# A nanobody against an Actinomadura cold-shock protein

The surface this nanobody covers is made mostly of β-strands, with a loop along one edge. It belongs to a cold-shock protein from Actinomadura, and the sequence used may be only one domain of it. All structures and binding outcomes here are computed, not measured.

Target sequence: MPAGKVLRFDGIKGRGLITPEEGGAAITVHANDLQGDKYMFRPGAAVSYDIEHGDHGSKAVNVRLLDGDSPAILYALPGEMRDEESTSGDVLSMDEFIQEVTELIIRSMSTLSAEQIMELRTHLARFARSHKWIQE

Starting nanobody: QVKLQQSGGGLVQPGGSLRLSCAASESISSFNVTGWYRQAPGNQRELVATIFDDGDTYYADSVKGRFTISRDNAKNTVYLQMNNLEPGDTAVYYCNLLREGDDDFSDGYWGQGTQVTVSS

Structure prediction before any mutation:
Amino acid sequence: MPAGKVLRFDGIKGRGLITPEEGGAAITVHANDLQGDKYMFRPGAAVSYDIEHGDHGSKAVNVRLLDGDSPAILYALPGEMRDEESTSGDVLSMDEFIQEVTELIIRSMSTLSAEQIMELRTHLARFARSHKWIQE
Amino acid sequence: QVKLQQSGGGLVQPGGSLRLSCAASESISSFNVTGWYRQAPGNQRELVATIFDDGDTYYADSVKGRFTISRDNAKNTVYLQMNNLEPGDTAVYYCNLLREGDDDFSDGYWGQGTQVTVSS
């Protein structure tokens, strides 16, 4: 059963890459083929998957997190937010991103402490910067 | 279809430097993920470094700060600059160019491999 690690996942495009443990080339995964919340599939997360072969390549399907690498702390947050909406938008500055994400979190998860909001938005900003969704 | 020609490798003393090159037979602009892998005897091939078409990079923890990946679309070439080489870097190095299709299927091409040996 193939295993690997998430190399990168682009939440806006809904696809990412897995580095196979056995040493093959990175293999594509689509968000619809993830088993679980797509935000759990962070860079470095250990996963198992099946391989689907097409005419001109391969992709990973039935992708699931392996135990021990799951970030359980996100499930402990009160007022868990599930955002299935995907919006395409302008490239934001870092300051604009922080402001808009903070407002969204406050409106959506009003029971979070200020410390939790600060920590969460820091992780989101780092993630967005790694994908160049924001300009500095 | 796409041919990759690797060059640059060889024998080097610890602390030395090498630059690996991977030249493609056609334009590399369609490959959105390019990277370097290595395989030491008795081990599985491991990802060393990746550069994406947006310029973002990834490095394995064992090479961070010592290796630099780059790509030159005008020369259709991907590079790996390796500094402060250690005996543990001894391996055959492979470049890989990966193209994601519109249907989320991807295909990739491998270079022929080049030996890097760090003497101890």

Numbering runs sequentially along each chain, with no antibody numbering scheme. The target presents a greasy patch at Leu7 and Leu17, flanked by Arg8 and Arg15, which the binder approaches with its CDR1 and CDR2 loops and part of CDR3. The binder's framework meets the target's Glu22–Ala26 loop, and CDR3 reaches across Thr28 and His30 to the Glu52–Lys59 hairpin. Each round alters the running best, initially the starting nanobody.

## CDR3, from base to tip

Round 1 makes Leu98→Tyr + Glu100→Thr + Asp103→Asn. The binder's Leu98 rests against target Ala26, Glu100 grazes Arg15–Leu17 and Thr28, and Asp103 brushes Lys59. For this variant, the interface is predicted to bind worse, so the starting design stays. No reliable pose emerges. Removing acids near basic target residues may hurt, as may the bulkier tyrosine, but these effects cannot be separated.

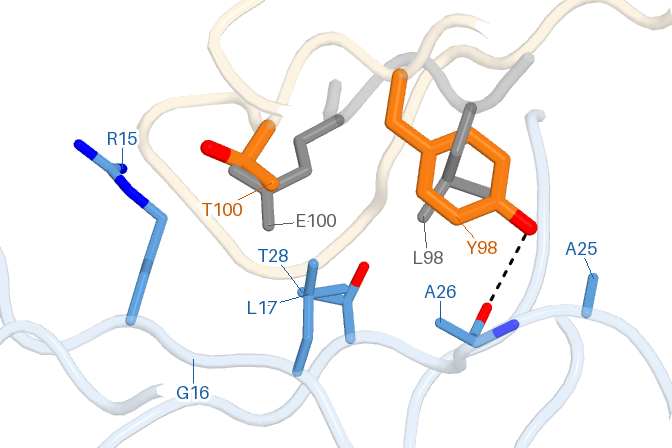
Leu98→Tyr and Glu100→Thr near target Arg15, Leu17, Ala26 and Thr28, with old side chains gray, new ones orange and target residues blue. Each close-up shows one of several predicted models, with close polar atoms joined by dashes; only those that persist from model to model count as bonds in the text.

Round 2 makes Phe105→Tyr, at a CDR3 ring lying against the target hairpin's Glu52–Gly54 and Gly57–Lys59. Our model suggests that this substitution enhances recognition of the target, and it enters the running best. Tyrosine keeps all of that packing and adds a hydrogen bond to Glu52. The likely lesson is that a hydroxyl pays when the ring already fits and an acceptor waits at its edge.

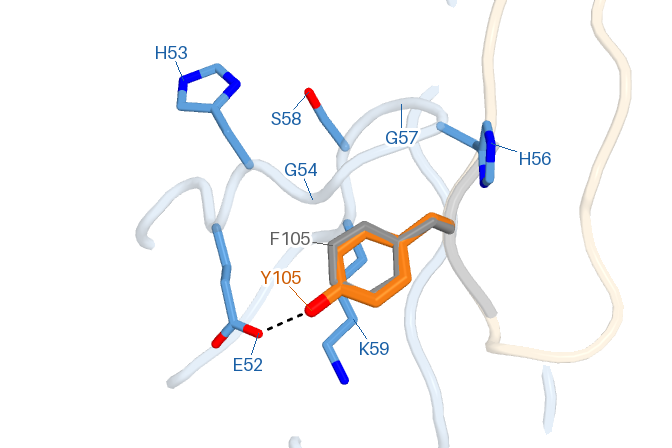
Phe105→Tyr against the target hairpin from Glu52 to Lys59.

Round 3 makes Asn96→Val at the base of CDR3, where the asparagine only skims target Ala25. For the binder carrying valine, the predicted association is strongly disfavored relative to the running best. The model cannot place it with confidence. So faint a contact does not explain the loss; perhaps asparagine helps shape the loop.

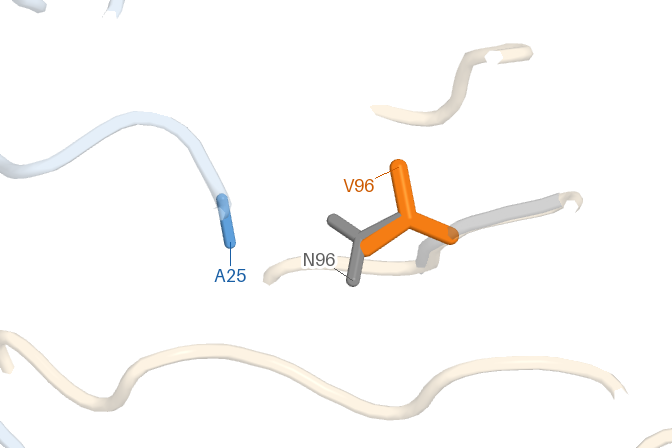
Asn96→Val near target Ala25, with the variant laid onto the earlier design's pose.

## CDR2 and CDR3 around Leu7, Arg8 and Leu17

Round 4 makes Asp54→Ala in CDR2, where the aspartate forms a salt bridge with target Arg8. The variant is predicted to bind less tightly than the running best and is dropped. Alanine makes no lasting contact, and the binder's Ser106 also loses its hydrogen bond to the backbone of target Thr28. This single substitution suggests that pairing an acid with Arg8 is useful.

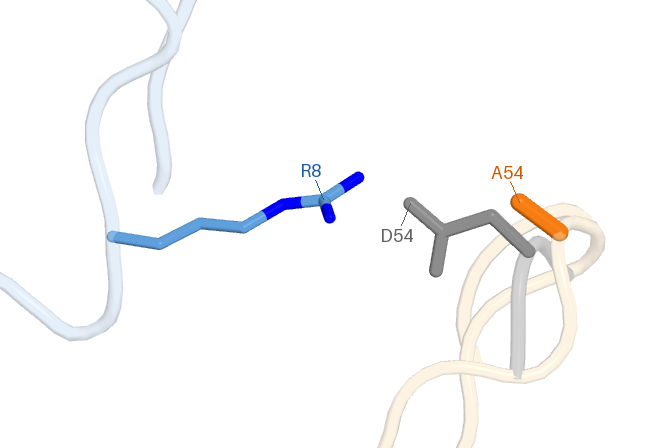
Asp54→Ala beside target Arg8.

Round 5 makes Tyr58→Leu + Leu98→Asn. The binder's Tyr58 leans on target Leu7, and Leu98 on Ala26. The pair is worth a look, because it sharply impairs predicted binding. No dependable pose results. Losing a flat ring at one nonpolar contact and placing an amide at another could each be costly.

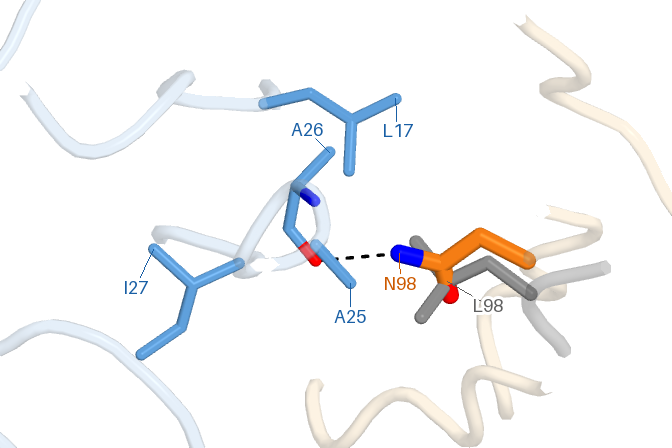
Leu98→Asn near target Leu17, Ala25, Ala26 and Ile27.

Round 6 makes Phe52→Met + Leu98→Ala. The binder's Phe52 covers target Leu7, Arg8 and Leu17, while Leu98 again starts against Ala26. For this variant, the modelled interface binds far worse, and its placement is uncertain. Both replacements are nonpolar, so greasiness alone seems insufficient: methionine lacks the rigid ring, and alanine lacks leucine's reach.

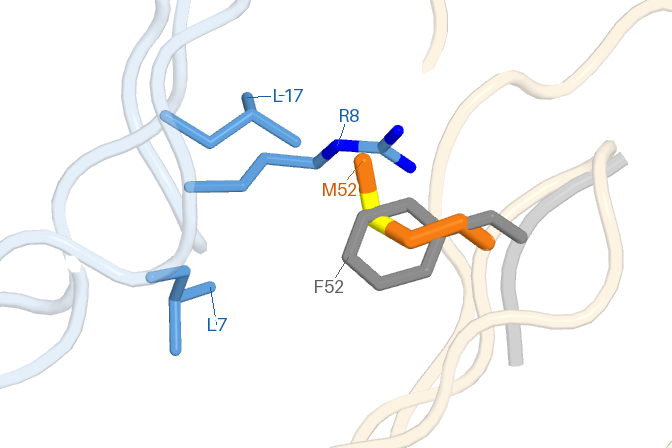
Phe52→Met over target Leu7, Arg8 and Leu17.

Round 7 makes Asp102→Ser + Ser106→Tyr in CDR3. The backbone of Asp102 hydrogen-bonds to target Arg15. Ser106 hydrogen-bonds to Thr28 and Ser58, including a backbone-to-backbone bond with the latter. Our model suggests that the pair greatly hinders recognition.

Ser102 holds no steady contact, and Tyr106 lies against Arg15, Leu17 and Thr28 without the old hydrogen bonds. Elsewhere, the binder's Tyr37 reaches Ala25 and Glu100 pairs with Lys13, but Asp56 loses Arg8, Leu47 loses Thr19 and Leu98 loses Ala26. The large ring may be pushing the binder out of register.

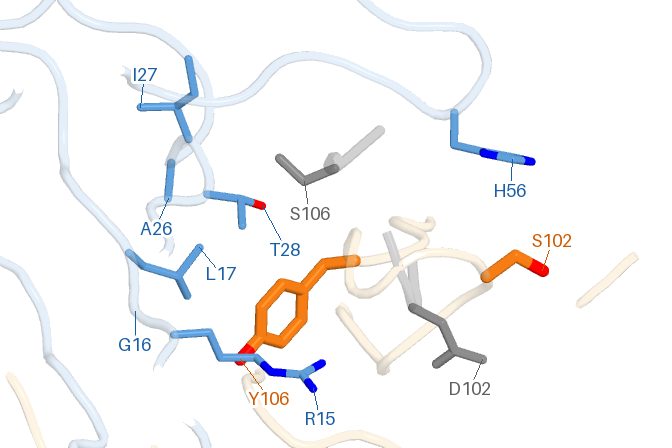
Ser106→Tyr and Asp102→Ser near target Arg15, Leu17, Thr28 and His56.

Round 8 makes Thr50→Leu, at a CDR2 residue in only light contact with target Leu7. For this binder, the predicted association is disfavored relative to the running best. Leucine gets no better hold on Leu7, and the binder's Phe52 loses it. Leu47 and Leu98 also lose their packing on Thr19 and Ala26, although Tyr37 gains Ala25 and Glu100 gains a salt bridge to Arg15. The extra bulk probably disturbs its neighbors.

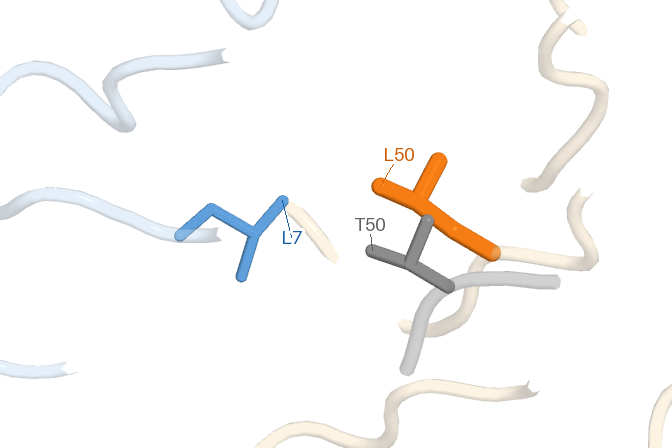
Thr50→Leu beside target Leu7.

## CDR3 along the hairpin

Round 9 makes Ser106→Arg + Asp107→Trp. The binder's Ser106 bonds to target Thr28 and Ser58, and Asp107 sits against Gly57. The variant is expected to bind far less tightly than the running best. It has no trustworthy pose. Large side chains may not fit where the backbones approach so closely, and arginine brings positive charge toward an already basic region.

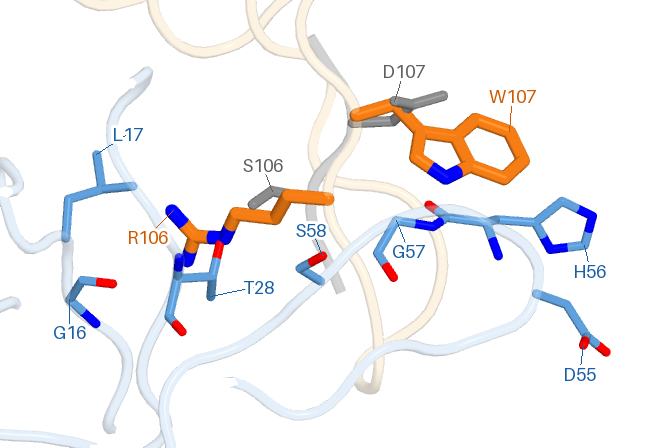
Ser106→Arg and Asp107→Trp near target Leu17, Thr28 and Asp55–Ser58, with the variant laid onto the earlier design's pose.

Round 10 makes Tyr105→His + Ser106→Gly. The binder's Tyr105 spans the target hairpin and bonds to Glu52, while Ser106 holds Thr28 and Ser58. The pair deserves attention, because it severely impairs predicted binding. The model finds no convincing placement. Histidine offers a smaller, more polar ring, and glycine may loosen the loop; either could be responsible.

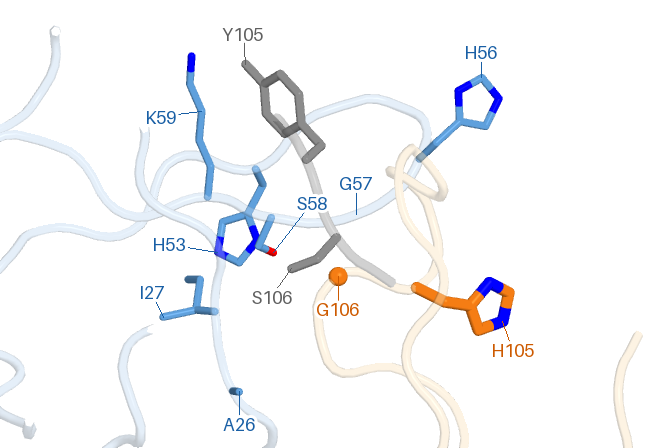
Tyr105→His and Ser106→Gly near target His53 and His56–Lys59, with the variant laid onto the earlier design's pose.

## The rings over the leucine patch

Round 11 makes Phe52→His + Asp104→Pro. The binder's Phe52 covers target Leu7, Arg8 and Leu17, and Asp104 pairs with Arg15 while touching His30. For this variant, the interface is computed to bind far worse, with no reliable pose. A polar ring may suit the leucines poorly. Proline, for its part, removes a backbone NH and restricts the shape of CDR3.

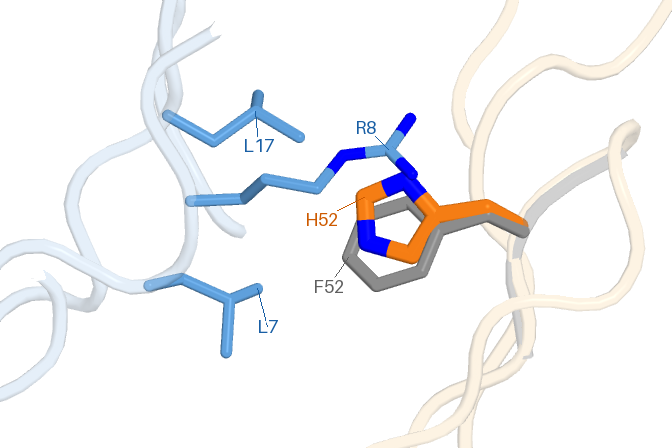
Phe52→His over target Leu7, Arg8 and Leu17, with the variant laid onto the earlier design's pose.

Round 12 makes Phe52→Arg + Tyr58→Arg, replacing the CDR2 rings that share target Leu7. Our model suggests that this strongly hinders recognition, and it cannot settle on a pose. Positive charges are plausibly a poor match for a nonpolar patch bordered by the target's own Arg8.

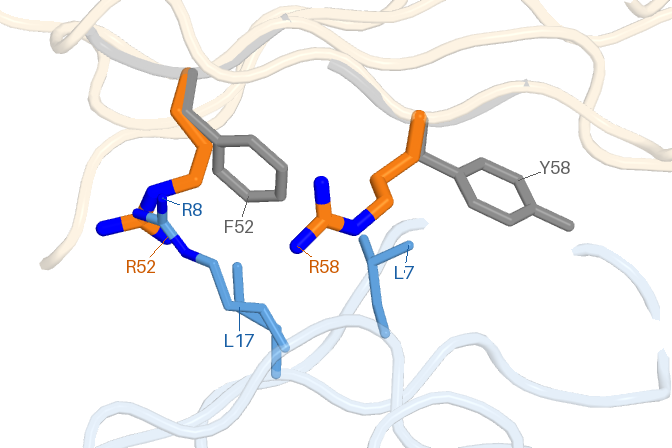
Phe52→Arg and Tyr58→Arg near target Leu7, Arg8 and Leu17, with the variant laid onto the earlier design's pose.

Round 13 makes Phe52→Trp + Tyr58→Phe at the same binder positions, which together cover target Leu7, Arg8 and Leu17. The predicted association is heavily disfavored relative to the running best, which still carries only Phe105→Tyr. Again the pose is uncertain. Aromatic character is evidently not enough: tryptophan may be too large, or the hydroxyl of Tyr58 may matter in a way the contacts do not reveal.

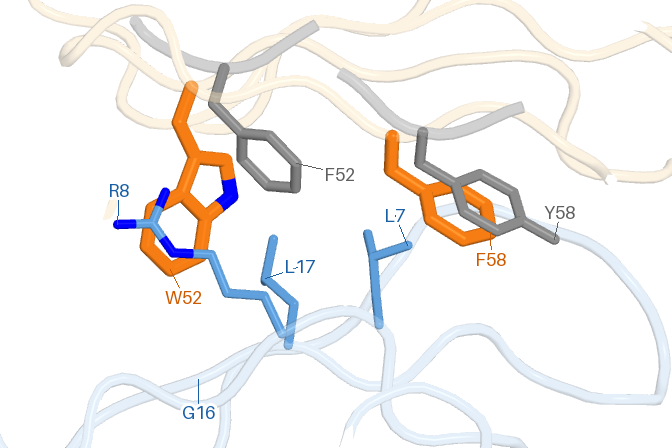
Phe52→Trp and Tyr58→Phe near target Leu7, Arg8, Gly16 and Leu17.

## CDR1 and CDR3 around Arg15, Thr28 and His30

Round 14 makes Val33→Thr + Ser106→Ala + Gly108→Ser. In CDR1, Val33 touches target Leu17. In CDR3, Ser106 bonds to Thr28 and Ser58, and Gly108 has no regular partner. The variant is predicted to bind more tightly than the running best, and all three substitutions are kept.

Thr33 still meets Leu17, and Ser108 grazes Ala25. Ala106 nestles against Thr28 and keeps the backbone bond to Ser58, so the serine hydroxyl appears dispensable. The binder's Glu100 trades a hydrogen bond to Thr28 for a salt bridge with Arg15, and the backbone of Asp104 bonds to Thr28. No one substitution can be credited.

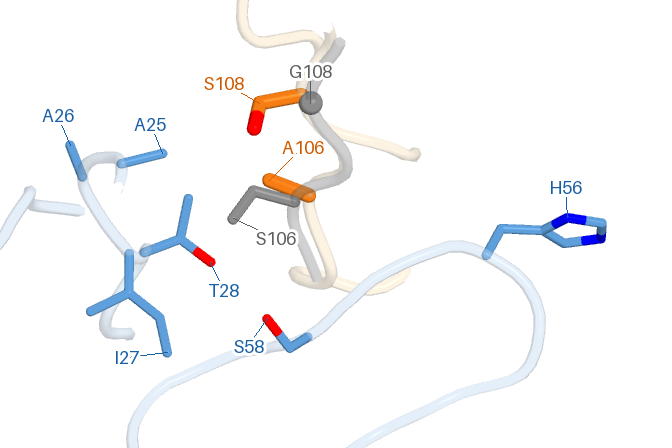
Ser106→Ala and Gly108→Ser near target Ala25, Thr28, His56 and Ser58.

Round 15 makes Asp104→Gly + Asp107→Ala. The binder's Asp104 pairs with target Arg15, bonds to Thr28 through its backbone and touches His30, while Asp107 now only brushes His56 and Gly57. The pair merits a look, because it improves predicted binding, and both substitutions are carried forward.

The backbone of Gly104 hydrogen-bonds to His30, and Ala107 stays in light contact. Elsewhere, the binder's Glu100 bonds to His30 and Arg45 makes a backbone bond with Gly24, while Thr33, Leu98 and Glu100 lose their packing on Leu17, Ala26 and Thr28 respectively. With Glu100 already serving Arg15, Asp104 may be redundant, and glycine may let the loop settle as proline could not.

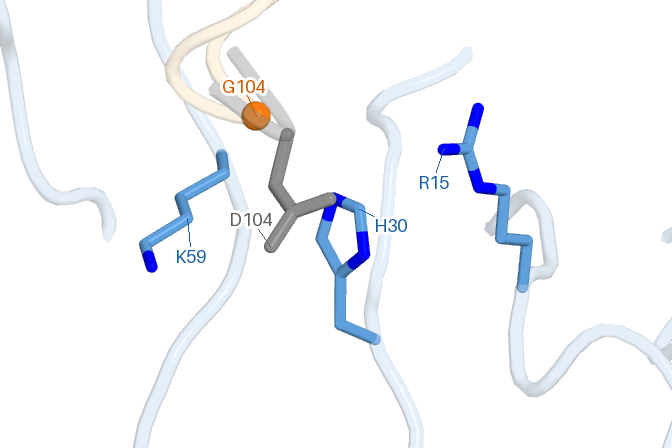
Asp104→Gly near target Arg15, His30 and Lys59.

Round 16 makes Phe31→Glu + Asn32→Asp, at CDR1 positions with no steady hold on the target. For this variant, the interface is predicted to bind better, and it becomes the running best. Glu31 merely grazes target Arg15, and Asp32 has no lasting contact. However, the binder's unchanged Asp53 gains salt bridges to Arg8 and Lys13, despite coming close to the like-charged Asp10. The effect seems indirect, perhaps through a shifted loop or broader attraction to this basic region.

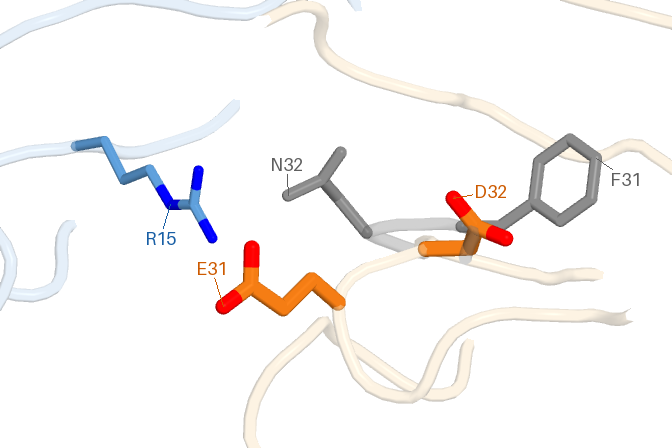
Phe31→Glu and Asn32→Asp near target Arg15, with the old binder laid onto the new pose.

## The whole interface

The round 16 design is the best overall. It carries Phe31→Glu + Asn32→Asp + Val33→Thr + Asp104→Gly + Phe105→Tyr + Ser106→Ala + Asp107→Ala + Gly108→Ser. Its interface is modelled with confidence, and it is predicted to bind far better than the start.

Final nanobody: QVKLQQSGGGLVQPGGSLRLSCAASESISSEDTTGWYRQAPGNQRELVATIFDDGDTYYADSVKGRFTISRDNAKNTVYLQMNNLEPGDTAVYYCNLLREGDDGYAASYWGQGTQVTVSS

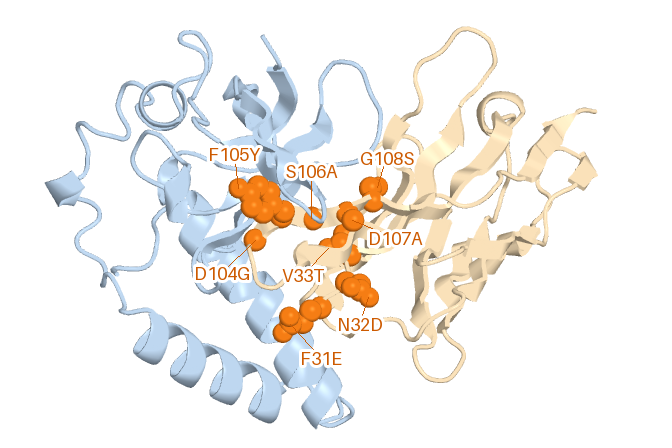
The whole final complex, with the target pale blue, the binder pale orange and side chains that differ from the start as orange spheres.

The predictions favor a binder that covers the target's leucine patch with Phe52 and Tyr58, supported by Leu47, and lays Tyr105 across the hairpin with its hydroxyl at Glu52. They favor acids facing the basic residues: Asp54 at Arg8, Asp53 at Arg8, Lys13 and Arg15, and Glu100 at Arg15, with more acid nearby in CDR1. Small residues suit CDR3 at 104, 106 and 107, where the backbone of Gly104 bonds to target His30 and that of Ala106 to Ser58. The framework's Tyr37, Gln44, Arg45 and Trp110 hold the Glu22–Ala26 loop in the final model, though none was varied.

The predictions disfavor valine at binder position 96, leucine at 50 and loss of the acid at 54. They also argue against replacing Phe52, Tyr58 or Leu98, putting proline at 104, glycine at 106, or bulky side chains at 106 and 107. These last cautions are less certain, because each comes from substitutions tested in combination.